# Nanobody variants against holo-[acyl-carrier-protein] synthase

A lone histidine sits among phenylalanines and charged side chains at a largely helical site on holo-[acyl-carrier-protein] synthase from Coprothermobacter, the target of this nanobody series. All structures and effects on binding were predicted by computation, and none was measured.

Target sequence: MVIRGVGIDIVSMSRFEKVYAKHGQRFIAEFFAEEEQSMPLASLAARFAAKEAVKKALNTPSILFKNIVIGSPAREAKIVGQEIQGRVWVSISHEKDNAVAIAIWEAD

Starting nanobody: QLQLVESGGGLVQAGGSMRLSCAASGTVFPYWVGWHRQAPGKQRELVAKIFIDDTDYDDSVKGRFTISRDNTKNTVYLQMNSLKVEDTAVYYCAAEDEFRNGRTYWGQGTQVTVSS

Numbering is sequential along each chain and follows no antibody scheme. In the starting model, the binder's CDR1 touched target Phe31, CDR2 lay along the helical stretch around target His23, and CDR3 placed Phe99 in a hydrophobic pocket. Each round modified the current lead, the best design up to that point.

## Round 1: F29A/D53G

F29A/D53G gave a far better predicted binder and became the current lead. In CDR1, Phe29 had made no steady contact, whereas alanine nestled against target Phe31 and Phe65, and nearby binder Thr27 gained contacts with target Lys55 and Phe65. In CDR2, glycine gave up Asp53's salt bridge to target Arg26. Less bulk may have let CDR1 settle closer, though neither replacement was tested alone.

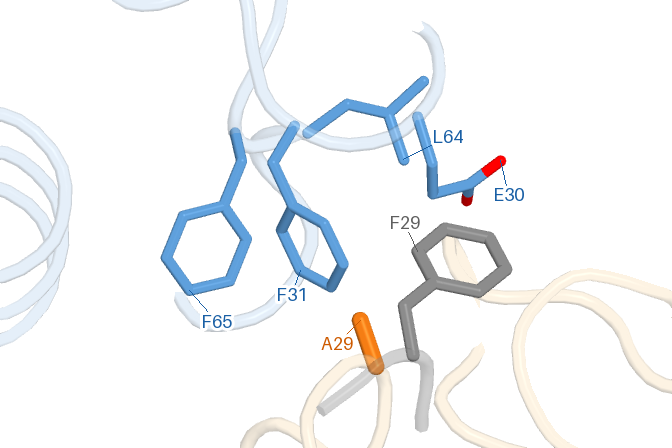
F29A, with the old side chain gray, the new one orange, and target Glu30, Phe31, Leu64 and Phe65 blue. Each close-up shows one of several predicted models, with close polar atoms joined by dashes; the text counts only contacts that most of the models share.

## Round 2: F99Y

F99Y in CDR3 ranked far lower and was dropped. Tyrosine kept the contacts with target Phe16, Val19, Phe27 and Phe48 and added a main-chain hydrogen bond to target Ser12. Elsewhere, the binder lost contacts with target His23, Glu30 and Phe65. The extra hydroxyl was probably costly to accommodate in so nonpolar a pocket.

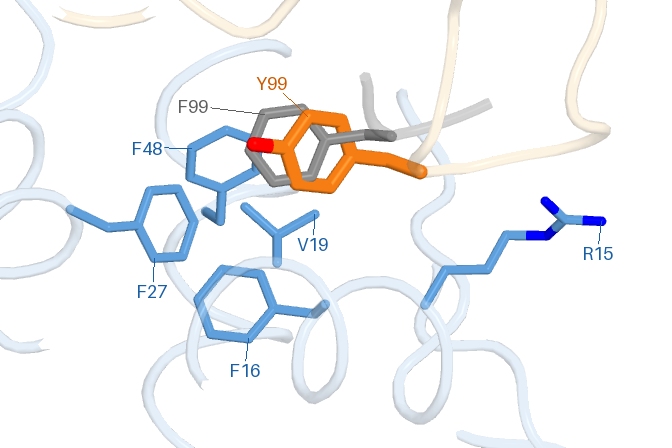
F99Y among target Phe16, Val19, Phe27 and Phe48.

## Round 3: F51N/R100D

F51N/R100D was predicted to be very harmful and was not kept. Phe51 in CDR2 had rested on target Val19 and His23, while Arg100 in CDR3 had formed salt bridges with target Asp9 and Glu52. The variant could not be placed reliably, leaving its contacts unknown. Lost hydrophobic surface and repulsion between acids were both plausible causes.

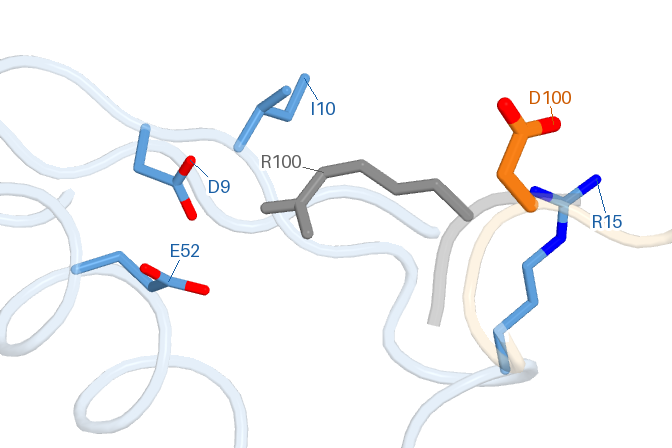
R100D with target Asp9, Ile10, Arg15 and Glu52.

## Round 4: I52L

I52L in CDR2 made a poorer predicted binder, so isoleucine stayed. Both isomers touched target Phe27, Glu30 and Phe31; leucine also reached target His23 and exchanged packing against target Arg26 for a backbone hydrogen bond. CDR1 gained some contacts but lost others with target Phe48 and Phe65, suggesting that the different branching shifted the neighbouring loop.

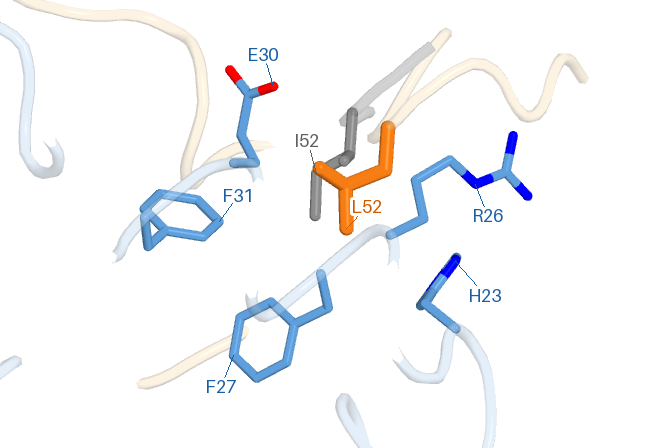
I52L beside target His23, Arg26, Phe27, Glu30 and Phe31.

## Round 5: P30G

With P30G, the design ranked far lower and was set aside. The CDR1 proline had leaned against target Phe48 and Phe65, while glycine only grazed target Phe31. Binder Thr27 also lost its hydrogen bond to target Lys55. Proline offers both a compact nonpolar ring and a restrained backbone, and the loop probably benefited from each.

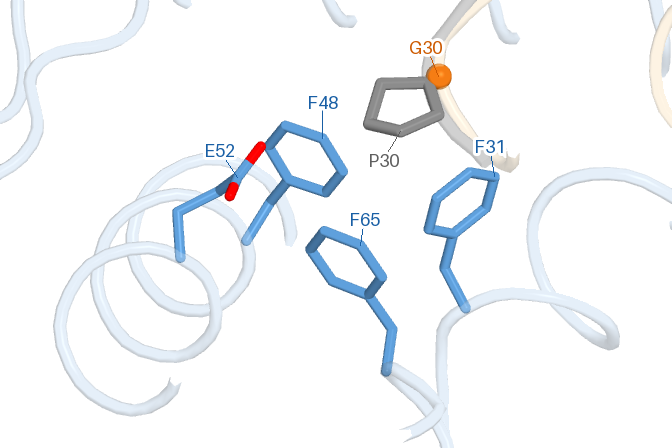
P30G near target Phe31, Phe48, Glu52 and Phe65.

## Round 6: A29W/P30R

The CDR1 pair A29W/P30R was predicted to be harmful and was discarded. Arg30 preserved proline's contacts with target Phe48 and Phe65 and added salt bridges to target Asp9 and Glu52. Trp29, however, merely brushed target Phe31, where alanine had met both that ring and Phe65. A poor fit of the indole may have outweighed the new charge pairs, but the effects were not separated.

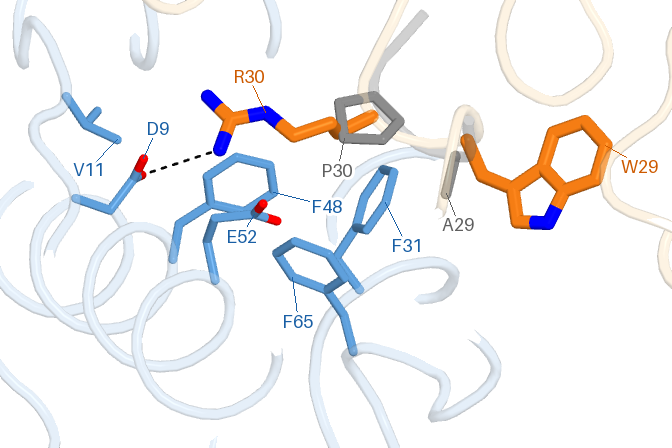
A29W/P30R with target Asp9, Phe31, Phe48, Glu52 and Phe65.

## Round 7: W32L/D54Q

W32L/D54Q ranked higher and took over as the current lead. Trp32 in CDR1 had scarcely reached target His23, and leucine made no steady contact. In CDR2, Gln54 retained aspartate's hydrogen bond to target His23 and lay against target Arg26 in place of a salt bridge. Binder Phe99 gained a main-chain hydrogen bond to target Ser12, while binder Arg100 lost its bridge to target Glu52. These mixed changes did not clearly explain the gain or assign it to either replacement.

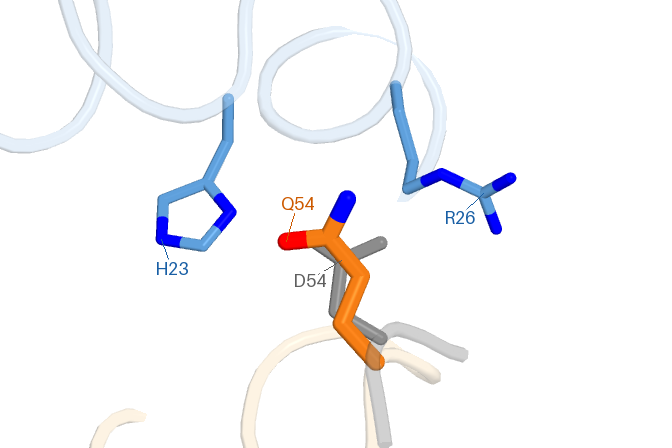
D54Q beside target His23 and Arg26.

## Round 8: R100M/N101Q

R100M/N101Q in CDR3 yielded a poorer predicted binder and was not adopted. Arg100 had paired with target Asp9 and touched target Ile10, but methionine only skimmed target Arg15. Position 101 stayed marginal, and binder Phe99 lost its bond to target Ser12. Weaker attachment to this target strand was a likely cause.

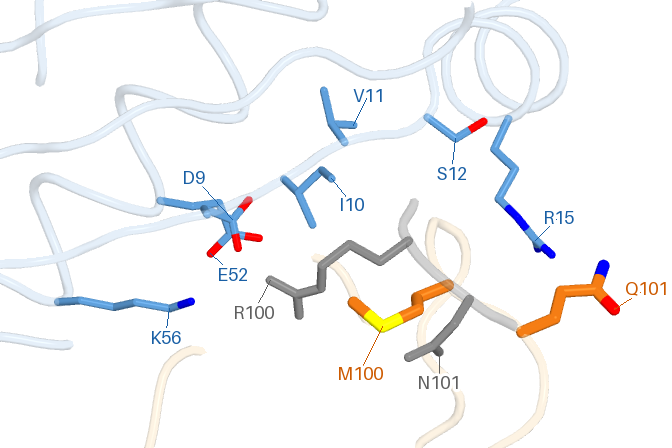
R100M/N101Q near target Asp9, Ile10, Ser12 and Arg15.

## Round 9: F99M/R100Y

F99M/R100Y ranked lower, leaving the current lead unchanged. Met99 reached the same pocket residues as phenylalanine but lacked the main-chain bond to target Ser12. Tyr100 lay against target Asp9, Ile10 and Phe48, with a hydrogen bond to Asp9 replacing the salt bridge. Losing the rigid ring at 99, the charge at 100, or both could have mattered.

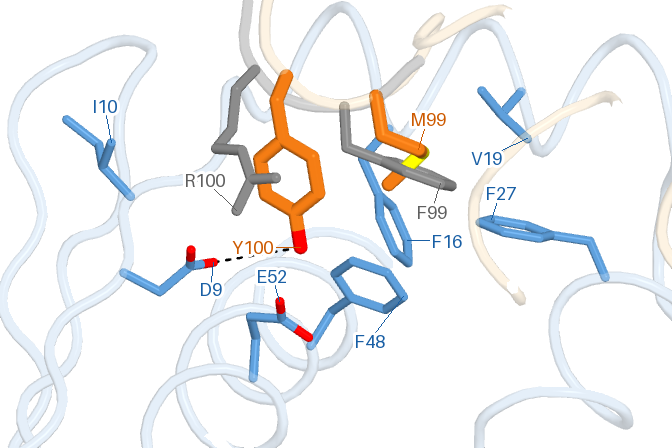
F99M/R100Y with target Asp9, Ile10, Phe16, Val19, Phe27 and Phe48.

## Round 10: T27S/D97T

T27S/D97T was predicted to be harmful and went no further. In CDR1, serine kept threonine's hydrogen bond to target Lys55 and its contact with target Phe65, but no longer packed against the lysine. In CDR3, position 97 lost a faint contact with target Arg15. Threonine's methyl group at 27 may have been useful, although an effect of Asp97 on loop shape could not be excluded.

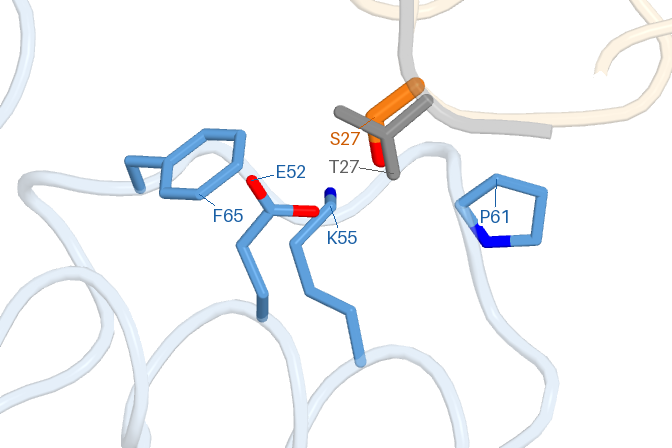
T27S near target Glu52, Lys55, Pro61 and Phe65.

## Round 11: F99Y/R100Q

F99Y/R100Q produced a far poorer predicted binder and was rejected. Tyr99 held on to target Ser12 and Phe48 but lost target Phe16, Val19 and Phe27. Gln100 made hydrogen bonds to target Asp9, Ile10 and Arg15, without arginine's salt bridge. The result agreed with round 2 in suggesting that the pocket disfavored a hydroxyl, though the lost charge may have contributed.

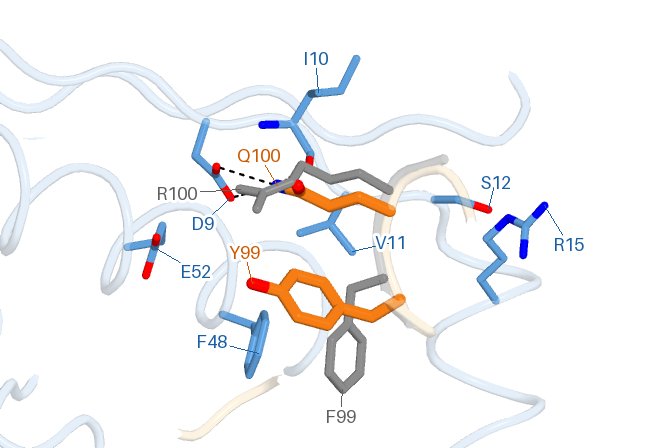
F99Y/R100Q with target Asp9, Ile10, Ser12, Arg15 and Phe48.

## Round 12: F51S

F51S ranked far lower, and phenylalanine was retained. Its ring had covered target Val19 and His23, whereas serine hardly reached the histidine. The binder's neighbouring residues also suffered: Ile52 lost target Glu30, and Gln54 lost its hydrogen bond to target His23. This single replacement suggested that the large ring helped seat CDR2 as a whole.

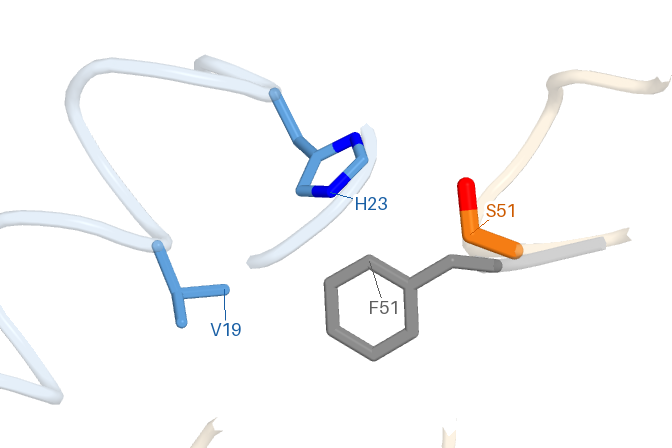
F51S beside target Val19 and His23.

## Round 13: E98D

E98D in CDR3 was predicted to be harmful and was not carried forward. Glutamate and aspartate both made only glancing contact with target Arg15 and Val19. The replacement shortened the side chain while preserving its charge, and the contacts did not explain the decline.

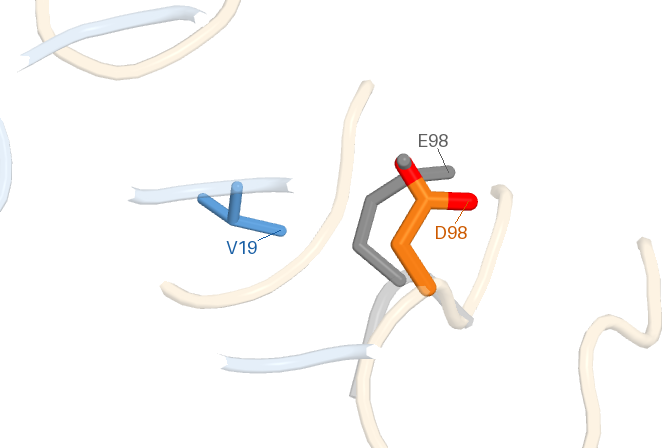
E98D next to target Val19.

## Round 14: E98L

E98L gave a better predicted binder and became the current lead. Leucine settled against target Val19, which glutamate had only brushed. Binder Asn101 gained a backbone hydrogen bond to target Arg15, and binder Ala29 recovered a contact with target Phe65 lost in round 7. A nonpolar side chain apparently suited the valine better than either acid did.

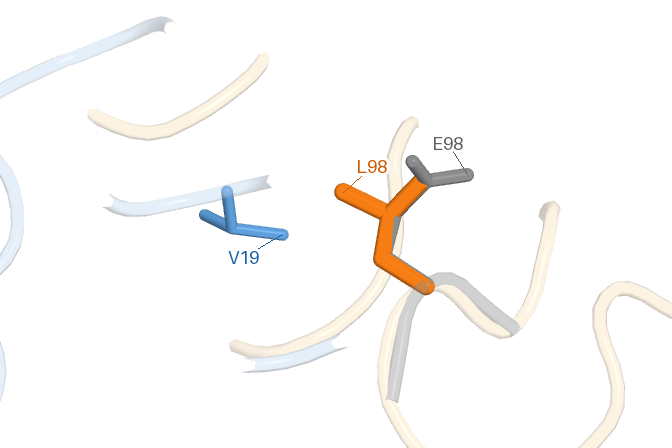
E98L next to target Val19.

## Round 15: F51L/I52V

The CDR2 pair F51L/I52V ranked far lower and was dropped. Leu51 kept target His23 but lost Val19, while Val52 kept target Arg26, Phe27 and Glu30 but lost His23 and Phe31. Both replacements were hydrophobic yet smaller, which suggested that this helical face needed enough bulk to span it. Their individual costs remained unknown.

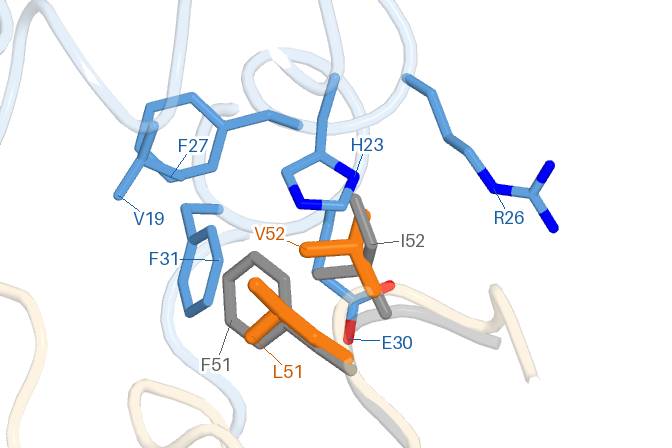
F51L/I52V with target Val19, His23, Arg26, Phe27, Glu30 and Phe31.

## Round 16: F99R/G102A

F99R/G102A in CDR3 was predicted to be very harmful and was not kept. Arg99 retained target Ser12 and Phe48 and formed a salt bridge with target Glu52, but left target Phe16, Val19 and Phe27. Position 102 only grazed target Arg15 in either form. The new charge pair probably could not compensate for vacating much of the pocket, although removing glycine might also have strained the loop.

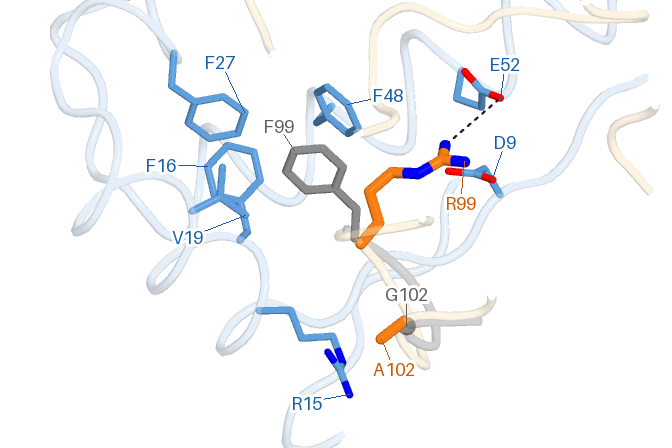
F99R/G102A with target Arg15, Phe16, Val19, Phe27, Phe48 and Glu52.

## Round 17: A29Y/N101Q

A29Y/N101Q made a far poorer predicted binder, so the current lead stood. Tyr29 kept alanine's partners and added target Glu30, Leu64 and a hydrogen bond to the backbone of target Phe65. However, binder Thr27, Pro30 and Thr72 lost target Phe65, Phe48 and Leu64, respectively. Gln101 touched target Arg15 without asparagine's backbone hydrogen bond. The large ring may have displaced its neighbours, though the replacement at 101 could have shared the cost.

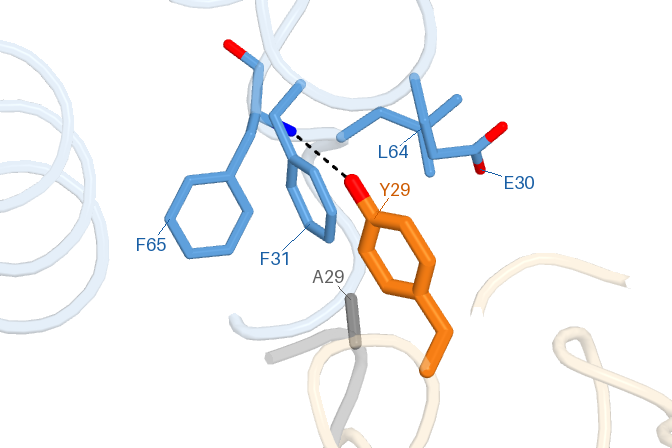
A29Y among target Glu30, Phe31, Leu64 and Phe65.

## The final design: F29A/W32L/D53G/D54Q/E98L

The best design overall came from round 14 and also carried the replacements of rounds 1 and 7. It ranked far higher than the start, and its interface was predicted with confidence.

Final nanobody: QLQLVESGGGLVQAGGSMRLSCAASGTVAPYLVGWHRQAPGKQRELVAKIFIGQTDYDDSVKGRFTISRDNTKNTVYLQMNSLKVEDTAVYYCAAEDLFRNGRTYWGQGTQVTVSS

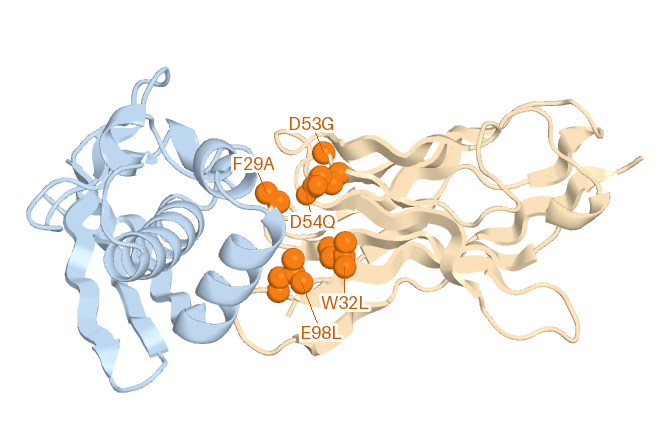
The whole final complex, with the target pale blue, the binder pale orange and the side chains that differ from the start as orange spheres.

## What this target wants from a binder

The predictions favored a closely fitted hydrophobic core. Binder position 99 did best with phenylalanine, set among target Phe16, Val19, Phe27 and Phe48. Binder Phe51 and Ile52 covered the helical face around target His23, and leucine at 98 outranked both acids beside target Val19. In CDR1, compact Ala29 and rigid Pro30 were favored against target Phe31, Phe48 and Phe65.

Polar contacts surrounded that core in the preferred model: binder Arg100 with target Asp9, binder Thr27 with target Lys55, and binder Gln54 with target His23. Framework Asn71, Thr72 and Asn74 met target Glu30, Leu64 and Pro61, but were never varied.

Single replacements argued against tyrosine at binder position 99, serine at 51, leucine at 52, glycine at 30 and aspartate at 98. Paired replacements argued, less directly, against large aromatics at 29, a charge at 99 and losing arginine at 100. Added salt bridges or hydrogen bonds did not rescue predicted binding in variants that gave up the core's hydrophobic contacts.